A binder for the Nif11 domain-containing protein from Katanobacteria faces a mixed surface, where aliphatic side chains lie among carboxylates and amides on a set of helices and their adjoining loops. Covering nonpolar groups is generally favorable, but every polar group stripped of water along the way needs a new partner. The binder here is a nanobody, which approaches this problem with its three loops, CDR1, CDR2 and CDR3.

Target sequence: MSDQNVQKLVTYITENSQYSLNQLESASLKAGYTAEEFNVAIEKIDKPSTESSALQNSDHETDTGLSKE

Starting nanobody: QVQLQESGGGLVQAGGSLRLSCAASGSTDRIISMGWYRQAPGKQRELVAVIRRASIEYADSVKGRFTISRDNAKNTVYLQMDSLRPEDTAVYYCNARALYGIVLDYWGQGTQVTVSS

This is the structural model for those sequences.
């Protein structure tokens, strides 16, 4: 699995909040990404502070122990 | 905007089973994960289970006893809780995480689960 492809999808999905996730997945498949790459990108968005020490946002941790992003 | 409605909590004897349900309504097309958290008196809210598009995660304390599942047609997630223990006593909260530029958390009102010894 290409780490660069997953990171490109993370950026793409995050920057295109005007579209549904189904629309973004369809577009990514048309562009040659795999469903697995799309799903891994979603997982990274859901758990960036748990699975990576590199935080991508300002840590909007206003809730308790499981943080937003 | 996502609204979550939990159901299925109650009182059960140790060793028993309960099934929690959480129905999501509103703008559900941006939901990236759904799950269950619990909070016992005097403790912090802790993860129980989360279901994503291609993965499921459980807290170590519930592995083998609890099962999360999802019905995509109904936008509903379930938590099957088997082999319940008094330590599972808590308010259980449904969570949905949605991507609207940033990840936003949505929470239900909570449902009480009480496991008597």

All structures, and all gains, losses and neutral effects, are computational estimates rather than measurements. Residues are numbered sequentially along each chain, not by an antibody scheme. Each variant is compared with its parent, the best design up to that point.

When Leu99Val is modeled in CDR3, the complex is greatly stabilized. Leucine rests against the target's Ile13 and Ile45, whereas the shorter valine keeps only Ile45, and the nanobody settles into a new pose. Binder Arg30 trades a hydrogen bond to the backbone of target Ser17 for bonds to the backbone of Ile13 and Asn16. Binder Gly101 gains a main-chain bond with target Thr14, although binder Arg53 loses its bond to target Asn39. The smaller side chain probably helps by letting other groups seat better. Val99 is carried forward.

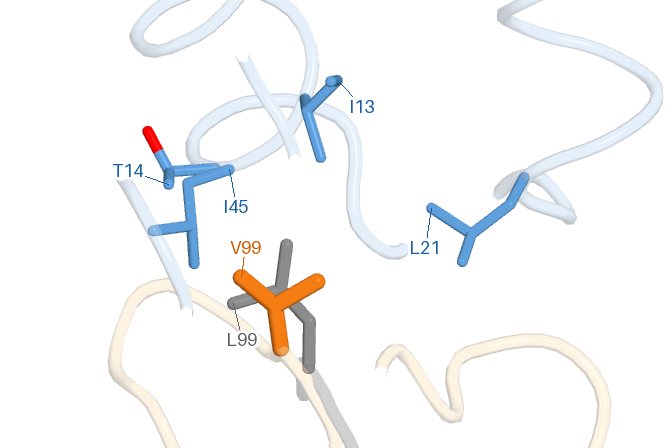
Leu99Val is shown with the old side chain in gray, the new one in orange, and target Ile13, Thr14, Leu21 and Ile45 in blue. Only one of the repeated predictions is pictured each time, with dashes for its possible hydrogen bonds; the discussion ignores those that don't recur across predictions.

The CDR1 substitutions Asp29Met, Arg30Pro and Ile32Phe have a strongly unfavorable predicted effect on binding. In the parent, this stretch pairs with the backbone of target Leu21, bonds to that of Ile13, Asn16 and Tyr19, and covers Ile42, Ile45 and Asp46. The variant cannot be placed reliably. Proline lacks arginine's hydrogen-bond donors and restricts the loop, making it a plausible cause, but its share cannot be separated from the others.

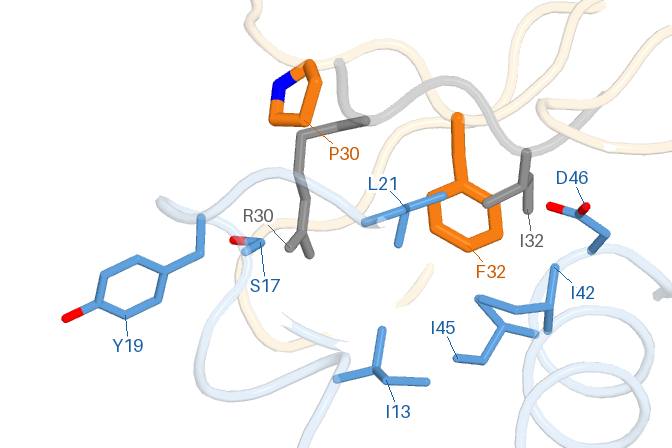
Ile32Phe and Arg30Pro are shown with target Ile13, Ser17, Tyr19, Leu21, Ile42, Ile45 and Asp46.

Computed affinity following Arg30His alone turns out lower. Histidine bonds to the backbone of target Ser17 and Tyr19, but arginine's bonds to Ile13 and Asn16 are gone. CDR3 also loses its hold on target Thr14 and Ile45. A compact imidazole apparently cannot span the carbonyl groups that a long, guanidinium-tipped side chain reaches, and Arg30 stays.

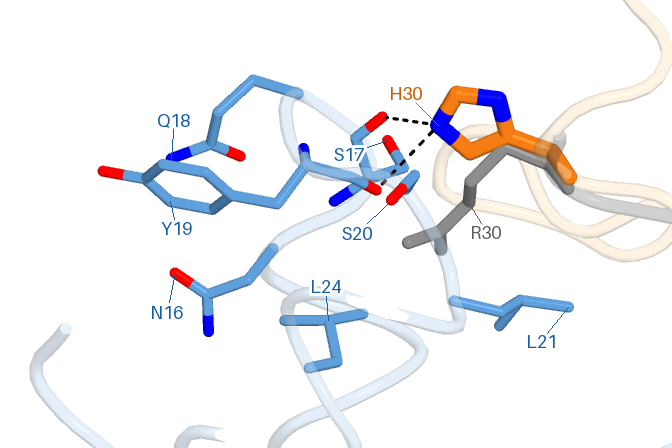
Arg30His is shown beside target Asn16 through Leu21 and Leu24.

Owing to Ile32Tyr, Arg53Trp and Ile102Thr, one in each CDR, the modeled complex strengthens. Tyr32 gives up target Ile45 but stays against Ile42 and adds a hydrogen bond to Asp46, while binder Ser33 loses its own bond to that carboxylate. Trp53 replaces a salt bridge to target Glu25 with a hydrogen bond and spreads over Leu21, Asn22, Phe38 and Ile42. An indole seems suited to this patch because it offers both a broad nonpolar face and an NH donor.

The pose shifts, bringing binder Val99 against target Ile13 and Leu21. Binder position 102 has no lasting contact before or after, so the aromatic residues are the likelier contributors, though neither is isolated here. All three substitutions pass to the new parent.

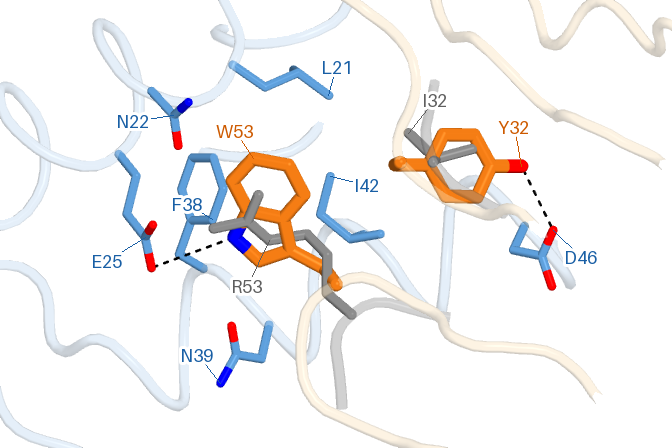
Arg53Trp and Ile32Tyr are shown with target Leu21, Asn22, Glu25, Phe38, Asn39, Ile42 and Asp46.

The variant carrying Ser33Arg in CDR1 and Ala54Gln in CDR2 is expected to bind more avidly than its parent. Ser33 has no steady partner at this stage, whereas arginine reaches target Asp46 and forms a salt bridge. Gln54 keeps alanine's contact with target Asn39 and adds a hydrogen bond to it through the binder's backbone. Either new interaction could account for the gain, and both substitutions are retained.

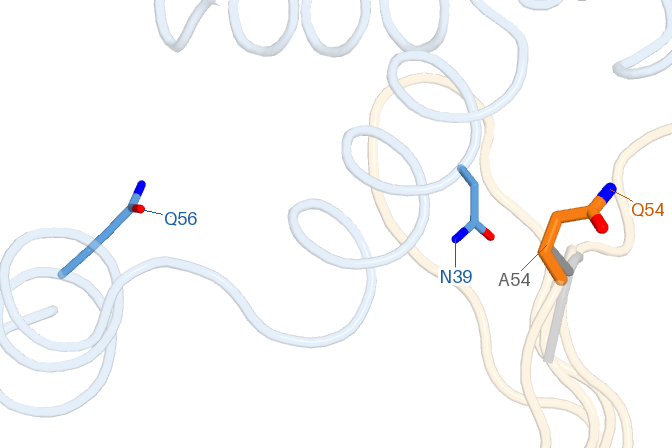
Ala54Gln is shown with target Asn39 and Gln56.

When Tyr100Leu and Gly101Asn are modeled in CDR3, the stability of the complex is essentially unaffected. Leucine lies against target Ser17 as tyrosine does, and asparagine, like glycine, only grazes Thr14, with a similarly faint touch on Ser17. This edge of the interface appears not to require an aromatic ring. The parent is kept.

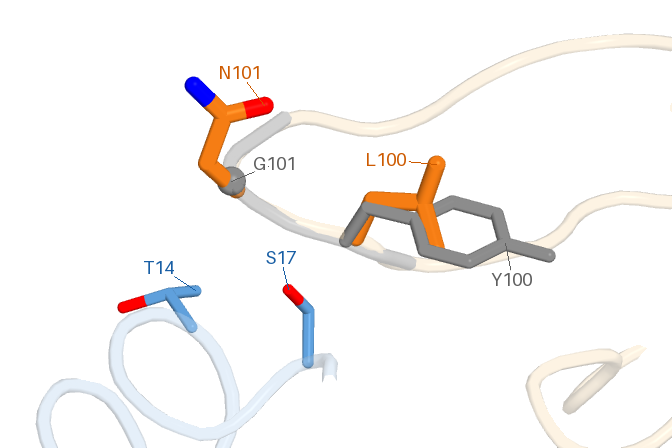
Tyr100Leu and Gly101Asn are shown with target Thr14 and Ser17.

For Asp105His, farther along CDR3, the predicted effect on binding is neutral. Aspartate has no persistent partner, and histidine merely brushes Lys68 near the target's C terminus. Binder Arg52 loses its packing against target Asp46, and binder Glu57 its salt bridge to target Lys47, which suggests that these contacts are worth little. The substitution is not adopted.

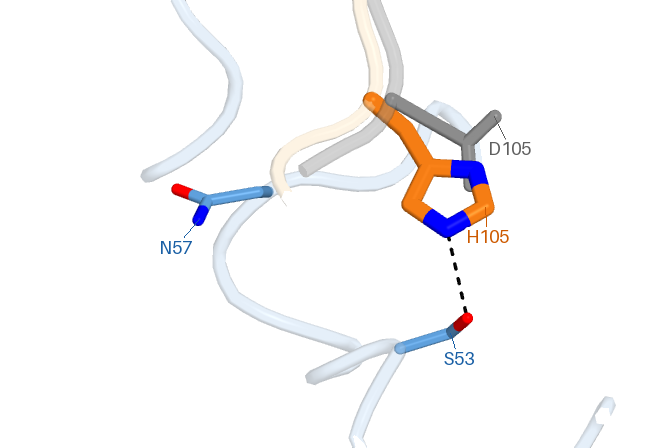
Asp105His is shown with target Ser53 and Asn57, the old binder superimposed on the new pose.

Predicted affinity following Ser55Gly in CDR2 turns out higher. Serine's hydrogen bond to target Glu43 disappears, and glycine makes no stable contact of its own. The same Arg52 packing and Glu57 salt bridge are lost from the binder again, but neighboring Gln54 gains a bond to the backbone of target Ala35. Glycine permits backbone angles that other residues disfavor, so it may let the loop fit more comfortably, outweighing the lost interactions. This variant becomes the parent.

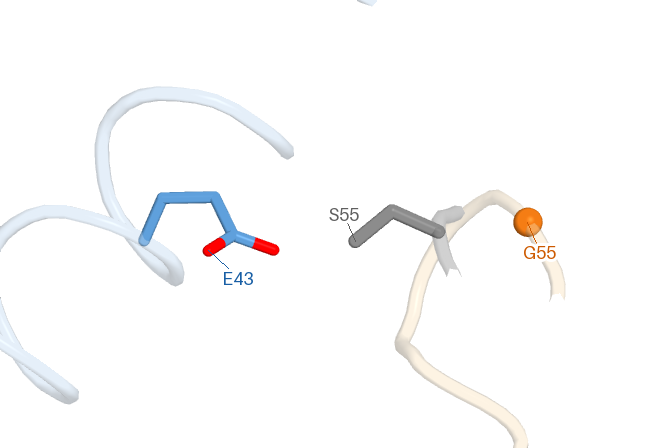
Ser55Gly is shown with target Glu43.

With Ile31Leu in CDR1, the modeled complex stays about as stable as before. Both isomers make only glancing contact with target Leu21, so although the pose shifts, moving the branch point seems to offer the target nothing new. Ile31 remains.

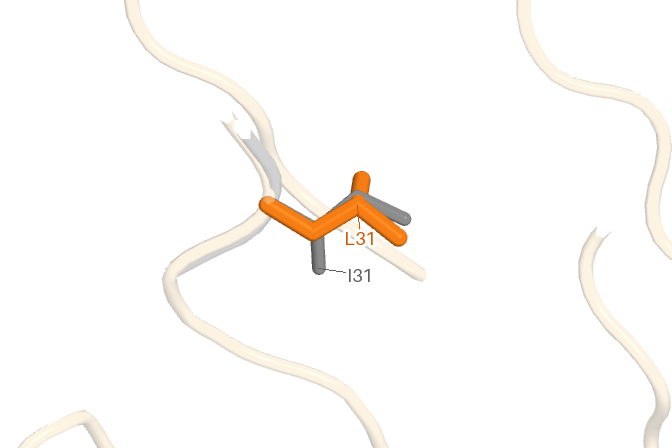
Ile31Leu is shown with the old binder superimposed on the new pose and no target residue near enough to draw.

The Arg33Leu variant is predicted to bind about as well as the parent. The salt bridge to target Asp46 vanishes, and leucine finds no partner in its place. That carboxylate is also served by binder Tyr32, Arg52 and Arg97, so another arginine may be redundant. This hints that Gln54 supplies more of the earlier joint gain, though the background has since changed. The parent keeps Arg33.

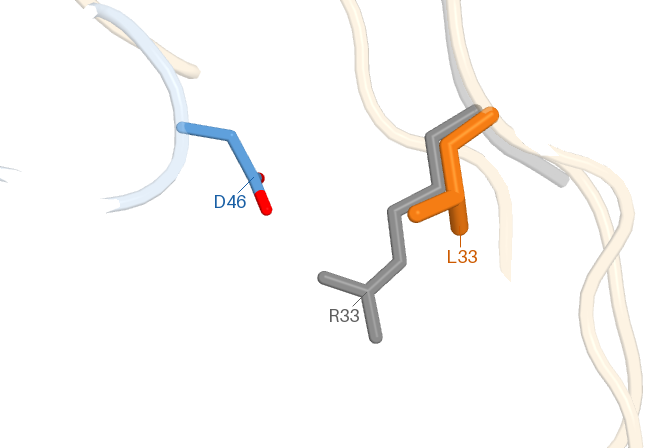
Arg33Leu is shown with target Asp46.

When Arg30Lys and Trp53Gln are modeled together, the complex is severely destabilized. No dependable pose emerges, so any explanation must come from the parent's contacts. Lysine preserves the charge but not the planar array of donors that arginine presents to the backbone of target Ile13, Asn16 and Tyr19. Glutamine can donate a hydrogen bond but cannot match the indole's coverage of target Leu21, Phe38 and Ile42. Either loss could be serious, and the pair is discarded.

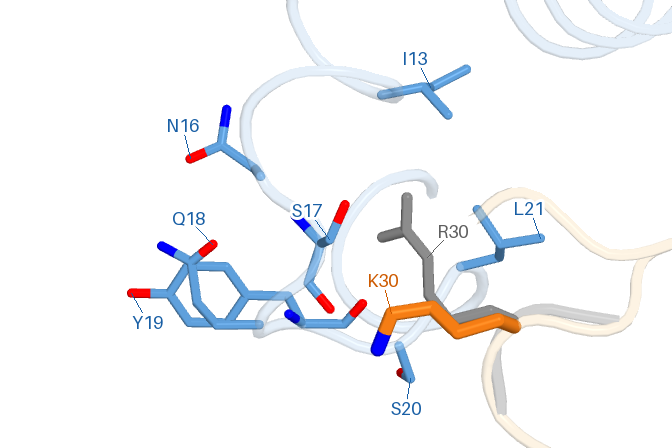
Arg30Lys is shown with target Ile13 and Asn16 through Leu21, the variant superimposed on the earlier design's pose.

The computed effect of Gly101Leu in CDR3 is neutral for binding. Glycine skims target Thr14 and Ser17, and leucine, in a shifted pose, skims only Thr14. Added hydrophobic bulk presumably earns nothing without a surface to bury it against. Gly101 stays.

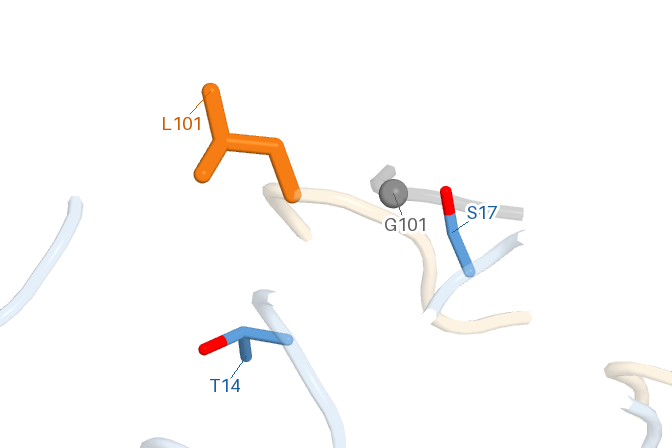
Gly101Leu is shown with target Thr14 and Ser17.

Modeled affinity following Asp29Ser, Trp53Arg and Gln54Ala turns out much lower. The pose moves, yet Ser29 preserves both the contact with target Ser20 and the main-chain bond to Leu21. The larger changes are in CDR2, where both positions revert to their starting residues. Arg53 regains the salt bridge to target Glu25 but packs only against Phe38, and Ala54 loses the bonds to target Ala35 and Asn39. The ion pair seems a poor exchange for broad packing and these hydrogen bonds, although no single substitution can be blamed. None is kept.

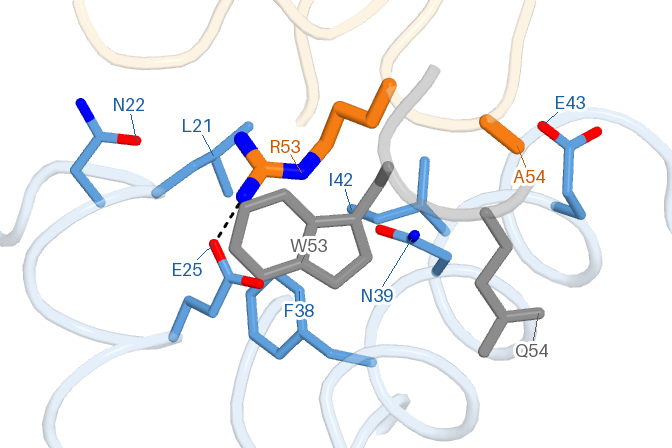
Trp53Arg and Gln54Ala are shown with target Leu21, Asn22, Glu25, Phe38, Asn39, Ile42 and Glu43.

Owing to Asp29Thr and Tyr32Met in CDR1, the complex is predicted to weaken. Threonine maintains aspartate's contacts with target Ser20 and Leu21. Methionine lies across target Ile42, Ile45 and Asp46 but has no hydroxyl to offer the carboxylate. As the pose adjusts, binder Trp53 exchanges its bond to target Glu25 for one to Asn39, and binder Gln54 releases target Ala35. The cost may therefore be spread across both loops, and the parent stands.

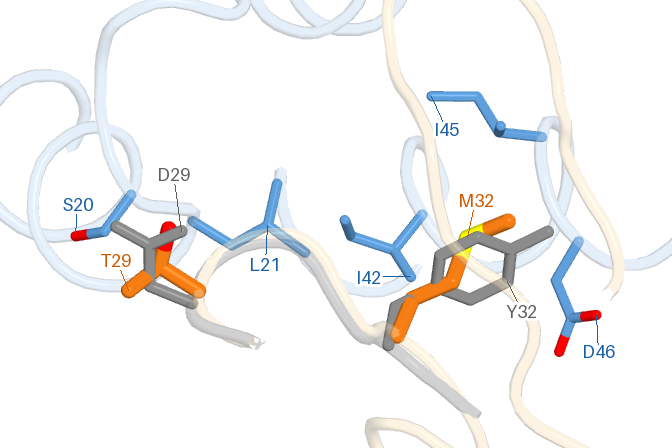
Tyr32Met and Asp29Thr are shown with target Ser20, Leu21, Ile42, Ile45 and Asp46, the old binder superimposed on the new pose.

The Tyr100Phe variant is expected to bind about as avidly as the parent. Removing the hydroxyl reduces this CDR3 residue's packing on target Ser17 to a light touch. Together with the earlier leucine variant, this suggests that the contact asks little of the side chain. Tyr100 is left in place.

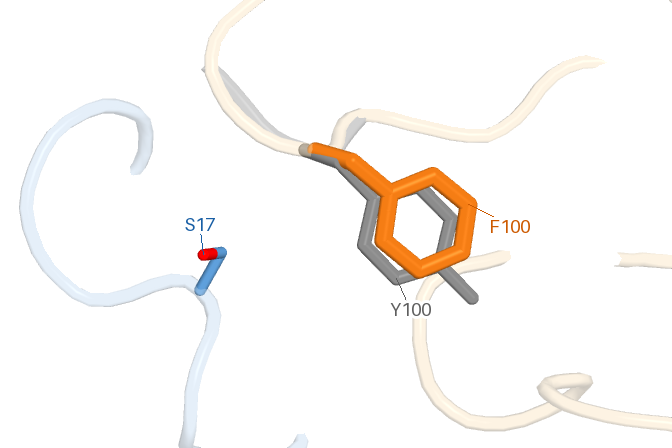
Tyr100Phe is shown with target Ser17.

When Arg30Leu, Tyr32Lys and Gly101Lys are modeled, the complex is greatly destabilized, and no credible binding arrangement is found. Leucine cannot reproduce arginine's bonds to the target backbone, and Lys32 puts a flexible, charged chain where a ring covers target Ile42. Binder position 101 has tolerated other replacements, so the CDR1 substitutions are the more probable causes. All three are dropped.

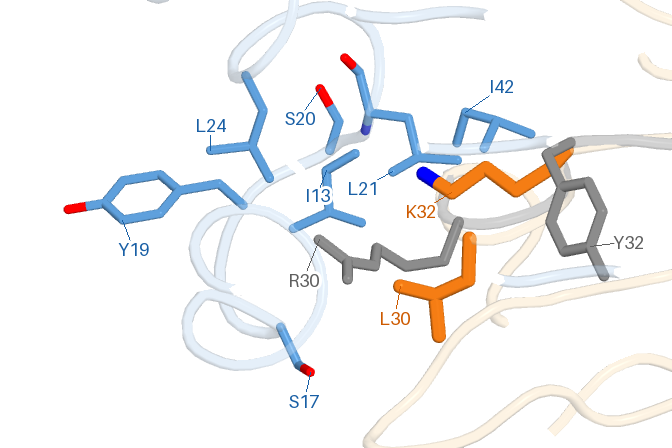
Arg30Leu and Tyr32Lys are shown with target residues including Ile13, Tyr19, Leu21 and Ile42, the variant superimposed on the earlier design's pose.

Tyr32His on its own has an unfavorable predicted effect on binding. Histidine still sits against target Ile42 and Asp46, but the hydrogen bond to Asp46 is missing, and a new contact between binder Trp53 and target Asn22 does not make up the difference. The methionine variant lacks the same bond, which supports the inference that tyrosine's reach and hydroxyl matter beyond packing alone. Tyr32 is retained.

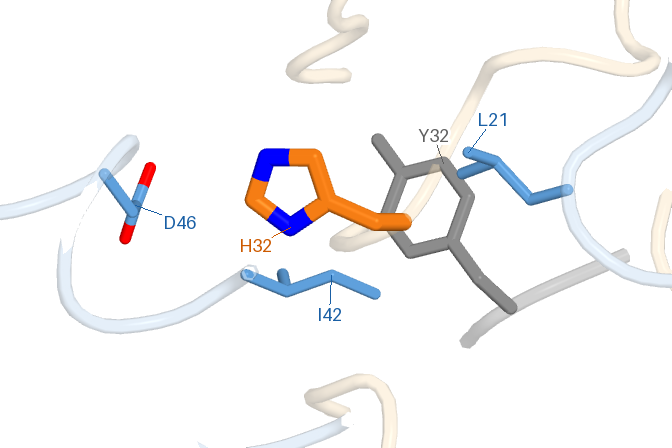
Tyr32His is shown with target Leu21, Ile42 and Asp46.

Computed affinity following Arg30Thr turns out far lower. The short side chain makes none of arginine's bonds to the backbone of target Ile13, Asn16 and Tyr19, and it scarcely reaches Ser17, Tyr19 and Leu21. Binder Trp53 also loses its bond to target Glu25. Since this substitution is so costly by itself, the loss of Arg30 may well explain much of the behavior of the variants that could not be placed, all of which lack it. The parent is unchanged.

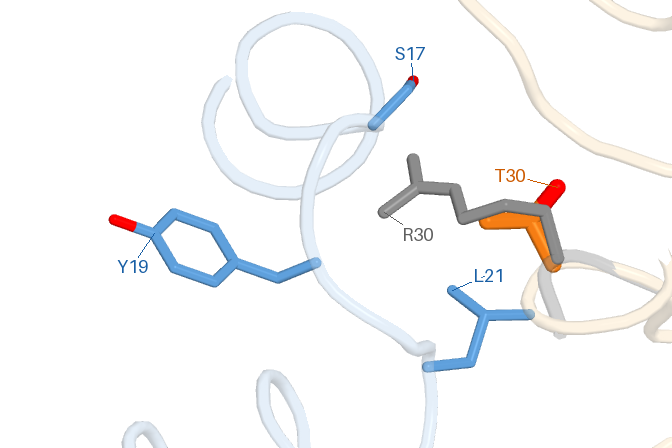
Arg30Thr is shown with target Ser17, Tyr19 and Leu21, the old binder superimposed on the new pose.

The best design overall carries Ile32Tyr, Ser33Arg, Arg53Trp, Ala54Gln, Ser55Gly, Leu99Val and Ile102Thr. It is predicted to bind far better than the starting nanobody, and its interface is modeled with confidence.

Final sequence: QVQLQESGGGLVQAGGSLRLSCAASGSTDRIYRMGWYRQAPGKQRELVAVIRWQGIEYADSVKGRFTISRDNAKNTVYLQMDSLRPEDTAVYYCNARAVYGTVLDYWGQGTQVTVSS

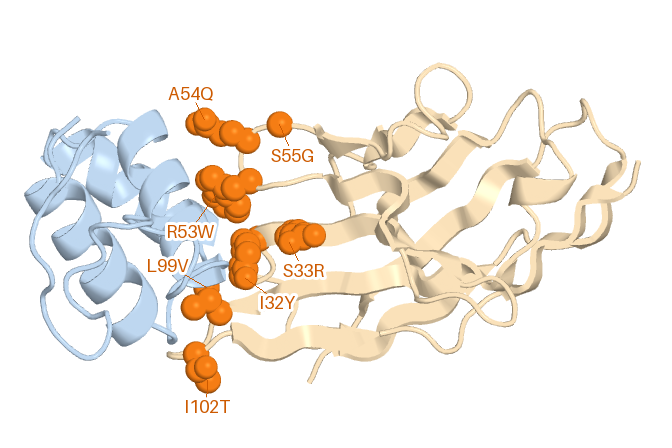
The whole final complex is shown with the target in pale blue, the binder in pale orange, and side chains that differ from the start as orange spheres.

Against this target, the predictions most clearly favor arginine at binder position 30, where its length and donors satisfy the backbone of target Ile13, Asn16 and Tyr19. They also favor aromatic residues that combine packing with a hydrogen bond to a carboxylate: Tyr32 at target Ile42 and Asp46, and Trp53 across target Leu21, Phe38 and Ile42 with its bond to Glu25. Binder Gln54 adds bonds to target Ala35 and Asn39, although the evidence for positions 53 and 54 comes only from combined substitutions. Smaller residues are preferred at binder positions 99 and 55, valine against the target's aliphatic side chains and glycine within CDR2, probably because they let their neighbors fit.

The models disfavor replacing binder Arg30, giving up the hydroxyl-bearing ring of Tyr32, or surrendering the CDR2 packing and hydrogen bonds for a salt bridge. They are largely indifferent to the substitutions tried at binder positions 31, 100 and 105, to leucine at 33, and to asparagine or leucine at 101. What they reward is close coverage of the target's nonpolar patch by side chains that also give partners to the carbonyls and carboxylates around it.